Shaping a minibinder against a Mesorhizobium response regulator

A phenylalanine on a target helix stood at the centre of this site, with leucines beside it and acidic residues nearby. The target was a response regulator from an unclassified Mesorhizobium, possibly one domain of it, and the binder was a 63-residue minibinder. All structures and binding effects described here were computed rather than measured, and may be mistaken.

Target sequence: MALDDRACCPTRTPSANPNESRVGQPVAAALPTRILVVEDDFLISLEMESTLTAAGFEVVVVGSGEEALDSAAADRPDLVVMDIRLSGAMDGIQTALELFRIYGLRSVFATAHSDSDVRARAAPAEPLGWLVKPYTPASLLSAIRSALRSGSSSAG

Starting binder: MSDYDLFVEYLKRLAKEGKISAEGFASAANSLLRYMRRRGASSRARREVFNELRRIFKENFGF

Here is the predicted structure of the unmutated complex.
């Protein structure tokens, strides 16, 4: 009665529900990089969105720090472009600090200049780069691509 | 309907009728949003106006 008493070591469990599939490997090739732009100047926001969308990025634009936090909570971006001089209760550095603290999101800061005081205030947010206004489409794209290389220098 | 909403509807009409340039619209939109901030409009009200102005702009100027 040795044969039927037990299977010695079943090599695998019975499949109860085979509709689970692996979706890990095609994601990076299939989805555009998602960028959150935080900018309350109407014209600048349109120019940034147009430039980044034409380059193949998926772009969300918000005009306030509060809206940036709400947007990131709803659909986390891969990168933030943060205007330092947001008009409102939260300036851009404060907003970037909160996004980093809560979600680990890092930012490329857009500013008229990035002197040592501005850089010191922004340092705790671990900035990925700086975009000096006025920028060109080329300098915007260069800053974004540089930031993405910094964030993805390790494998995955 | 707030005075801000009335101005947004005015800009929308000008854009649909071709009576304002893309640059003119954007300048007026910026002025409205700065005015709302100076008058103490809430963050929610400013966000709603900002988002509506962006929608109107994209519909009428090809973005």
């Amino acid at each position: 009665m040795a044969l039927d008493d037990r299977a010695c070591c079943p090599t695998r469990t019975p499949s109860a529900n085979p509709n689970e599939s692996r979706v890990g490997q095609p994601v990076a090739a299939a989805l555009p990089t998602r960028i959150l732009v935080v900018e309350d100047d109407f014209l600048i926001s349109l120019e940034m969105e147009s430039t980044l969308t034409a380059a193949g990025f998926e772009v969300v634009v918000v005009g306030s720090g509060e809206e940036a936090l709400d947007s990131a909570a709803a659909d986390r971006p891969d990168l933030v472009v943060m205007d330092i001089r947001l008009s409102g209760a939260m300036d851009g550095i404060q907003t970037a600090l909160e996004l980093f603290r809560i979600y680990g999101l890092r930012s490329v800061f857009a500013t008229a200049h990035s002197d040592s005081d501005v850089r010191a205030r922004a340092a705790p947010a671990e900035p990925l780069g700086w975009l000096v206004k006025p920028y060109t489409p080329a300098s915007l794209l260069s800053a974004i691509r540089s930031a993405l290389r910094s964030g993805s220098s390790s494998a995955g | 309907m707030s005075d801000y909403d009335l101005f947004v509807e005015y800009l929308k009409r000008l854009a649909k009728e071709g009576k304002i340039s893309a640059e003119g619209f954007a300048s007026a939109a910026n002025s409205l949003l700065r005015y709302m901030r100076r008058r103490g409009a809430s963050s929610r009200a400013r966000r709603e106006v900002f988002n509506e102005l962006r929608r109107i702009f994209k519909e009428n100027f090809g973005f």

That phenylalanine was target Phe42. In the starting model it lay against Phe25, Ala26, Ala29 and Asn30 from the binder's helix 2, and Phe50, Leu53, Arg54 and Phe57 from helix 3. Each mutant was built from, and compared with, the best design so far, called the incumbent.

The first mutant, p.Ala29Glu, replaced a small helix 2 residue resting against target Phe42. Binding dropped sharply, per the model. No reliable bound arrangement emerged, so there were no new contacts to read. Plausibly, the larger, charged side chain could neither fit nor stay hydrated beside the aromatic ring.

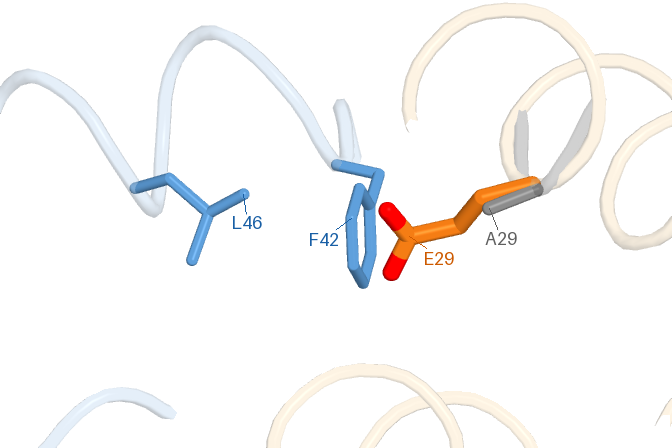
The p.Ala29Glu mutant laid onto the earlier pose, with the old side chain gray, the new one orange, and target Phe42 and Leu46 blue. These views use one predicted model apiece and draw its polar contacts as dashes; a bond that most other predictions lack is treated as absent in the text.

The swaps p.Arg54Tyr and p.Lys58Asn changed helix 3 residues that both formed salt bridges with target Glu49; the arginine also lay against Phe42 and Val61. Predicted binding was much weaker than the incumbent's. The binder could not be placed with confidence. Removing both positive partners of Glu49 was a likely cause, though the swaps' separate effects were unknown.

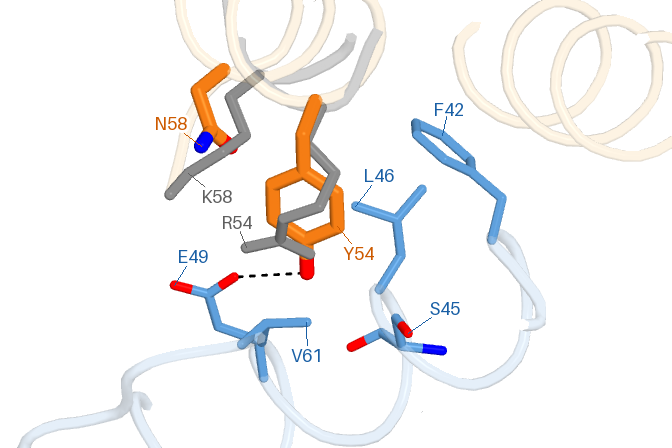
The swaps p.Arg54Tyr and p.Lys58Asn, with target Phe42, Leu46, Glu49 and Val61.

With p.Phe25Met and p.Phe57Lys, the residues replaced were aromatic neighbours of target Phe42, the second also touching Leu46. Modelled binding worsened. Met25 found no lasting partner and Lys57 kept only Leu46. Binder Phe63 also lost target Leu46 and Ser50, while binder Arg46 gained a hydrogen bond to target Ser87. That bond apparently could not repay the thinner hydrophobic cover.

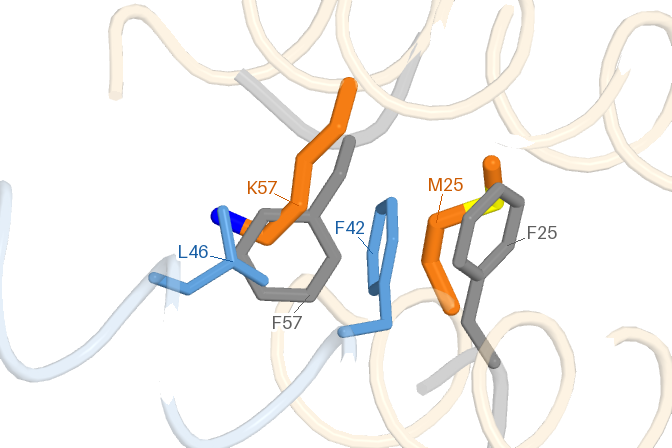
The swaps p.Phe57Lys and p.Phe25Met, with target Phe42 and Leu46.

The swap p.Phe7Glu was tried on helix 1, where the phenylalanine had no consistent contact with the target. Binding held about steady, per the model, and the swap was not kept. The glutamate likewise made no regular contact, which probably explained why so large a chemical change mattered so little.

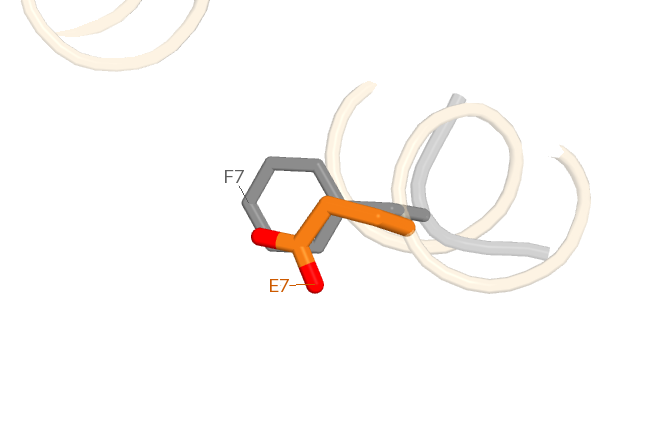
The swap p.Phe7Glu, with no target residue near enough to draw.

The p.Asn30Leu mutant replaced a helix 2 amide that touched target Asp41 and Phe42, hydrogen bonding to the former and to the backbone of the latter. Its computed binding was weaker than the incumbent's, and its placement was uncertain. Leucine is close to asparagine in size, but its side chain cannot hydrogen bond, so polarity seemed to matter here.

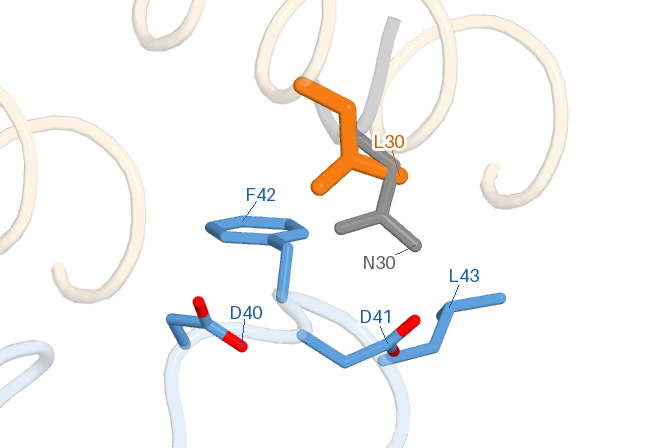
The swap p.Asn30Leu, with target Asp40, Asp41, Phe42 and Leu43.

Next came p.Ala26Phe with p.Arg47Asn. The helix 2 alanine had touched target Phe42 and Leu43, and the helix 3 arginine had leaned on Glu67. Predicted binding worsened. Phe26 kept the alanine's partners and added target Leu46, whereas Asn47 only grazed Val61, Val62, Gly63 and Glu67. Either crowding by the ring or the loss of a long, positive side chain near Glu67 could have been responsible.

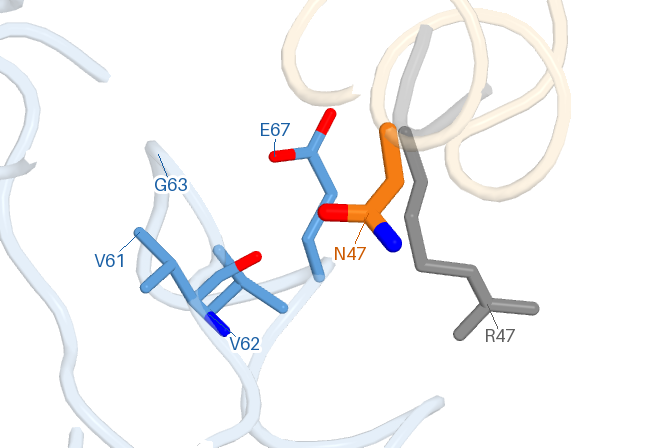
The swap p.Arg47Asn, with the old binder laid onto the new pose beside target Val61, Val62, Gly63 and Glu67.

On helix 2, p.Ala29Lys and p.Arg34Lys were tried together. The alanine had sat against target Phe42, while the arginine had no regular partner. Binding fell, per the model. Lys29 still touched Phe42 and hydrogen bonded to the backbone of target Asp40, and Lys34 stayed unengaged. However, binder Asn30 lost both its contact and its backbone hydrogen bond with Phe42, suggesting that the long Lys29 made its own bond at a neighbour's expense.

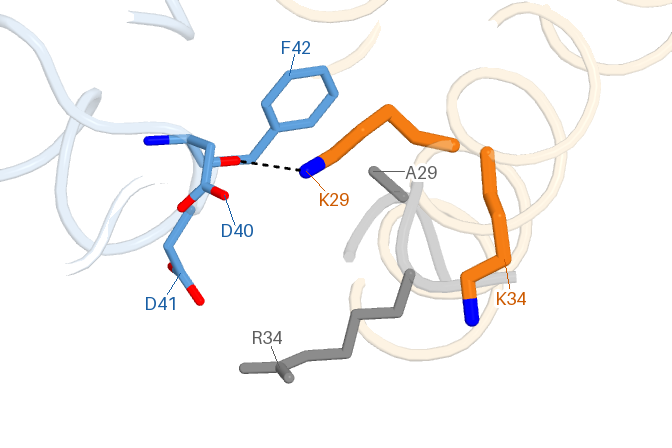
The swaps p.Ala29Lys and p.Arg34Lys, with target Asp40, Asp41 and Phe42.

The p.Ser43Tyr mutant enlarged a helix 3 residue that only brushed target Glu66. Its expected binding was on par with the incumbent's, so the starting design stayed. Tyr43 hydrogen bonded to target Ser64 and lay against Ser64, Ser87 and Gly88, and binder Arg46 gained a hydrogen bond to Ser87. The contacts did not explain why these additions brought no benefit.

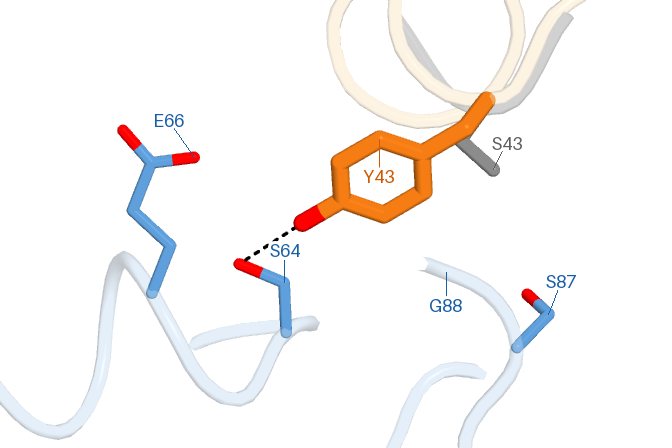
The swap p.Ser43Tyr, with the old binder laid onto the new pose beside target Ser64, Glu66, Ser87 and Gly88.

The pair p.Ser43Pro and p.Arg46Gln altered helix 3 residues in glancing contact with target Glu66 and Ser87, respectively. Modelled binding improved, and this mutant became the incumbent. Neither new residue held a steady contact, but binder Arg34 gained a salt bridge with target Asp41. The benefit may have been indirect, perhaps because proline stiffened the start of the helix, though neither swap could be credited alone.

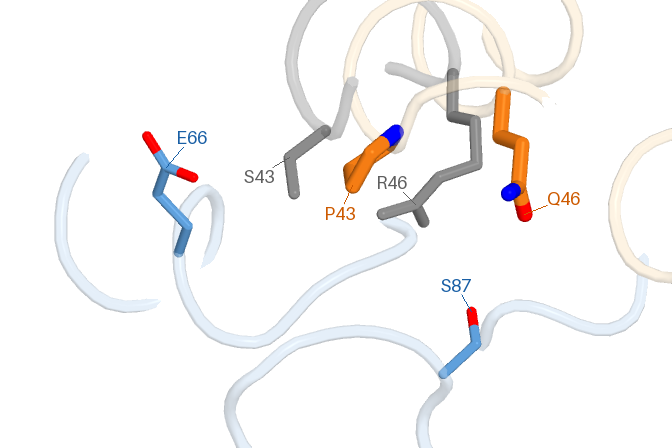
The swaps p.Arg46Gln and p.Ser43Pro, with target Glu66 and Ser87.

At the binder's C-terminus, p.Phe63Leu was tried on a loop residue that now touched target Leu46, Glu49 and Ser50. Binding rose, per the model, and the swap was carried forward. Leu63 retained Glu49 and Ser50 but let go of Leu46. A smaller hydrophobic group may have suited this partly polar edge, although the contacts alone did not account for the gain.

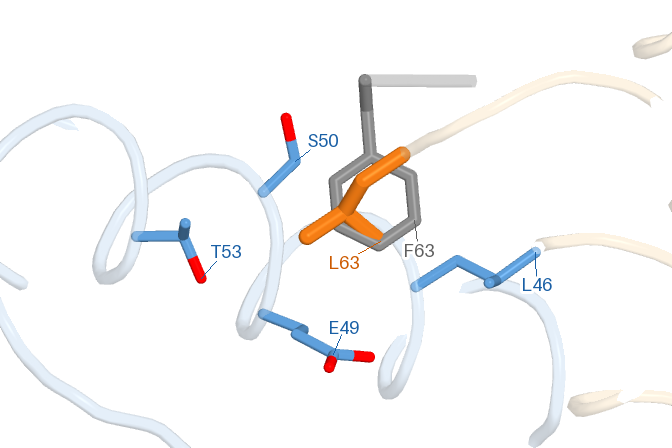
The swap p.Phe63Leu, with target Leu46, Glu49, Ser50 and Thr53.

The p.Phe50Gly mutant removed a helix 3 ring that lay across target Asp40, Phe42, Val61 and Gly63. Its predicted binding was stronger than the incumbent's, and it took over. Gly50 had no lasting contact, but the binder shifted on the target. Binder Ala26 gained contact with target Leu43, and binder Arg37 gained hydrogen bonds to Ser87 and the backbone of Gly63. Meanwhile, binder Asn30, Leu33 and Arg47 parted from target Leu43, Phe42 and Glu67, respectively. The ring, however well connected, had perhaps been propping the binder away from a better seat.

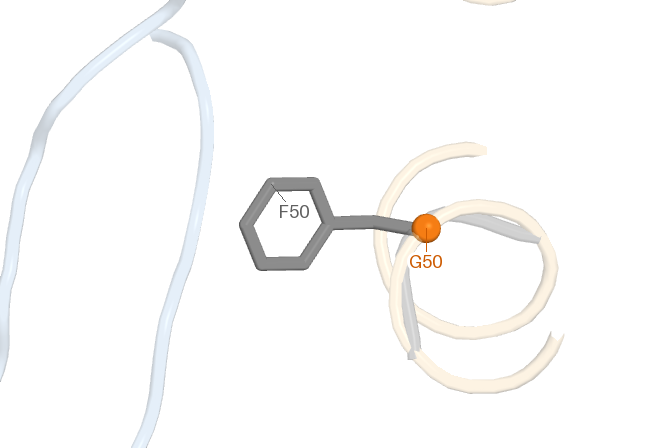
The swap p.Phe50Gly, with the old binder laid onto the new pose and no target residue near enough to draw.

In the shifted arrangement, p.Gln46Tyr and p.Leu53Trp replaced helix 3 residues touching target Glu67 and Phe42, respectively. Computed binding worsened greatly, and the model settled on no dependable complex. One or both aromatic groups may have been too bulky for this face of the helix.

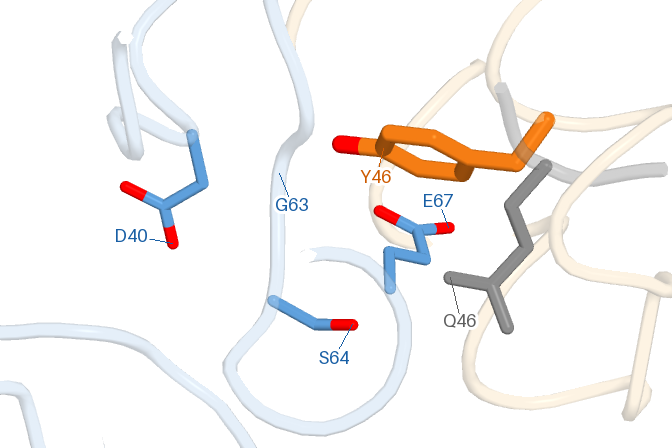
The swap p.Gln46Tyr, with target Asp40, Gly63, Ser64 and Glu67.

The swap p.Ala26Phe was then tried alone, again replacing a methyl group that met target Phe42 and Leu43. Binding dropped steeply, per the model. The ring kept both partners, but binder Arg37 lost its hydrogen bond to target Ser87, and binder Phe57 lost target Leu43. A large side chain here seemed to disturb the fit elsewhere, consistent with the earlier mutant that carried it.

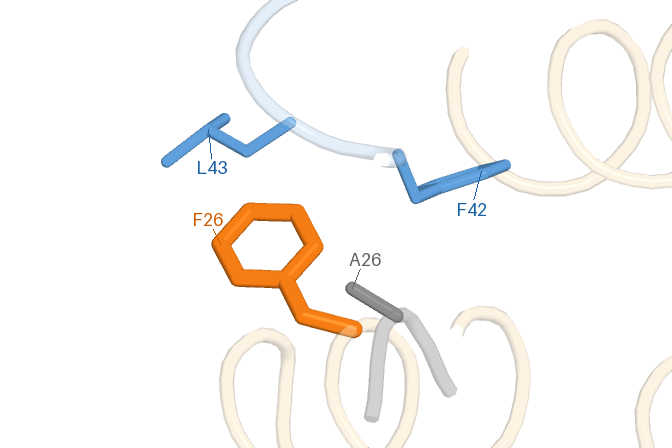
The swap p.Ala26Phe, with target Phe42 and Leu43.

Another mutant combined p.Arg37Lys with p.Arg54Leu. Binder Arg37, on helix 2, had touched target Ser64 and hydrogen bonded to Ser87 and the Gly63 backbone, while binder Arg54 had stretched along target Phe42, Leu46 and Val61. Predicted binding was far weaker than the incumbent's, with no trustworthy placement. Lysine keeps the charge but lacks arginine's broad array of hydrogen bond donors, and leucine lacks its reach and charge; either loss could have mattered.

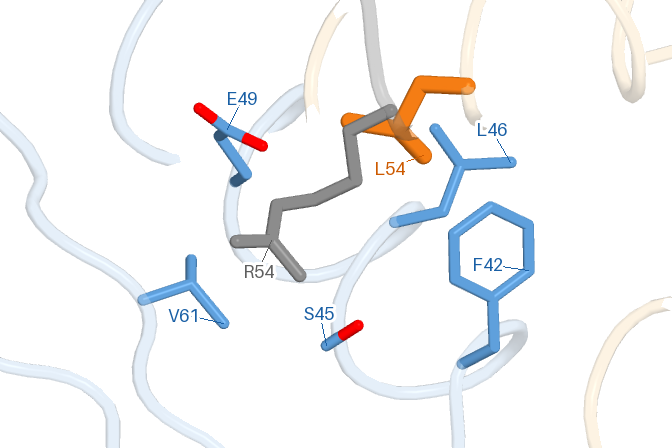
The swap p.Arg54Leu, with target Phe42, Leu46, Glu49 and Val61.

With p.Ala29Ile and p.Pro43His, the changes fell on the alanine beside target Phe42 and the proline now resting on target Glu66, Glu67 and Asp70. Modelled binding worsened markedly, and the bound geometry was left uncertain. Together with the glutamate and lysine mutants, this suggested that position 29 had little room even for a hydrophobic group, although losing the proline may also have contributed.

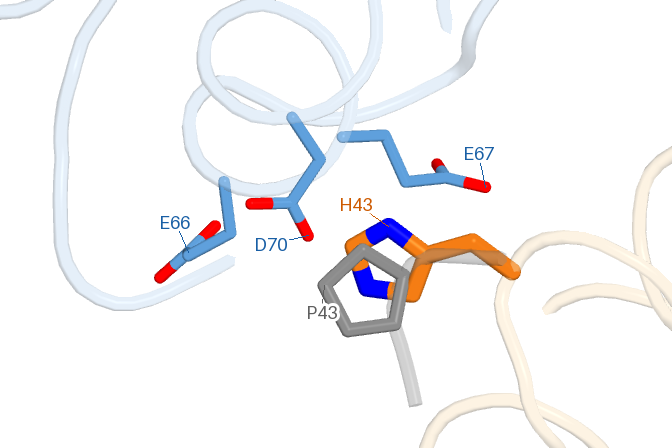
The swap p.Pro43His, with target Glu66, Glu67 and Asp70.

The swaps p.Arg37Met and p.Lys58Ala were tried together. The arginine had engaged target Gly63, Ser64 and Ser87, and the lysine had touched Leu46 and formed a salt bridge with Glu49. Binding fell sharply, per the model. Met37 touched only Ser87, without hydrogen bonding, and Ala58 had no stable partner. The loss of polar anchors on both helices was the likely cause.

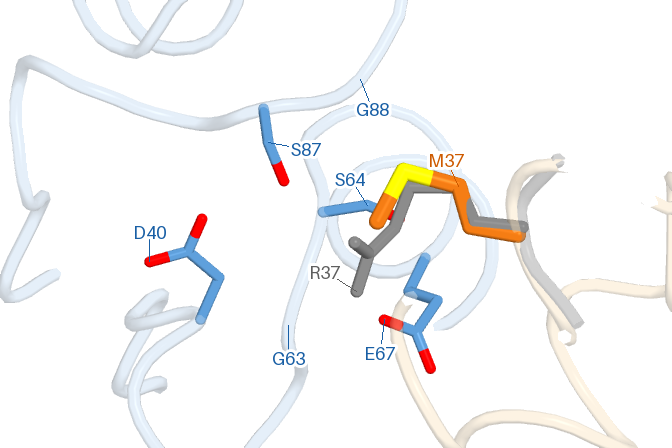
The swap p.Arg37Met, with target residues including Gly63, Ser64 and Ser87.

The mutant carrying p.Ala26Val and p.Lys58Arg changed the alanine against target Phe42 and Leu43 and the lysine that engaged Leu46 and Glu49. Its predicted binding was stronger than the incumbent's, and both swaps were kept. Each new residue retained its predecessor's partners, salt bridge included, while binder Phe57 lost target Leu43. The contacts therefore offered no clear explanation. Valine may have filled space that phenylalanine overfilled, or arginine may have met Glu49 more favorably.

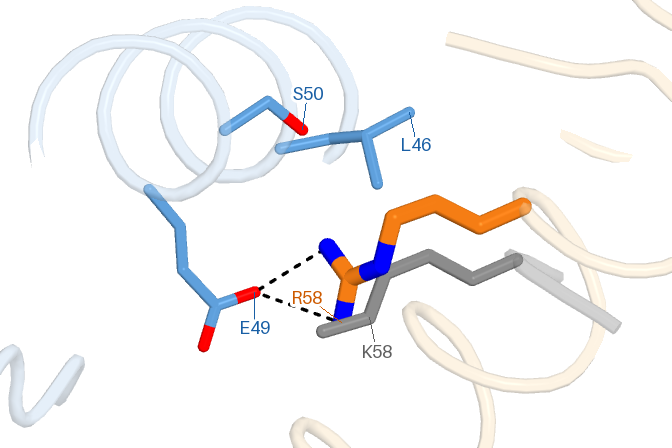
The swap p.Lys58Arg, with target Leu46, Glu49 and Ser50.

This mutant was the best design overall, carrying p.Ala26Val, p.Ser43Pro, p.Arg46Gln, p.Phe50Gly, p.Lys58Arg and p.Phe63Leu. Its interface was modelled with confidence, and its predicted binding was far better than that of the starting design.

Final binder: MSDYDLFVEYLKRLAKEGKISAEGFVSAANSLLRYMRRRGASPRAQREVGNELRRIFRENFGL

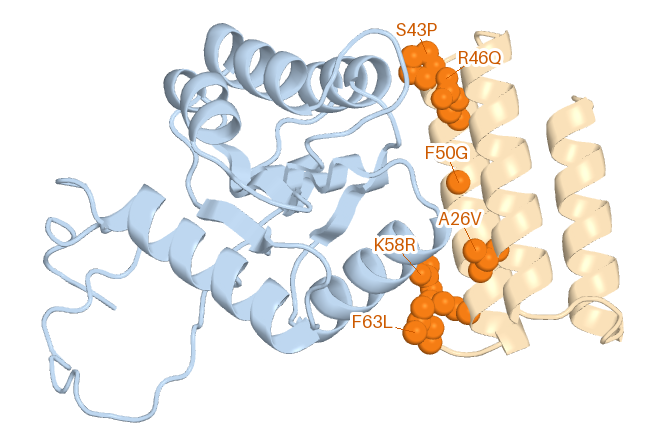
The whole final complex, with the target pale blue, the binder pale orange, and side chains that differ from the start as orange spheres.

The predictions favored a binder that enclosed target Phe42 without crowding it. On the binder, that meant aromatic Phe25 and Phe57, aliphatic Leu53, a small alanine at 29 and a modest hydrophobic residue such as valine at 26. Glycine was preferred to phenylalanine at 50, and leucine to phenylalanine at 63, where it finally touched target Leu46 and Glu47.

Around that core, the predictions favored polar anchors: binder Asn30 and Arg37 hydrogen bonding to the target backbone at Phe42 and Gly63, and long, positive side chains at 54 and 58 covering target Leu46 while pairing with Glu49. Binder Pro43 and Gln46 rested on the acidic patch around target Glu67.

The clearest things to avoid, each disfavored in the models as a single swap, were phenylalanine at 26, glutamate at 29 and leucine at 30. Paired swaps argued less directly against other large residues at 29, aromatic bulk at 46 and 53, removing the rings at 25 and 57, replacing Arg37 or Arg54, and giving up the positive charge at 58.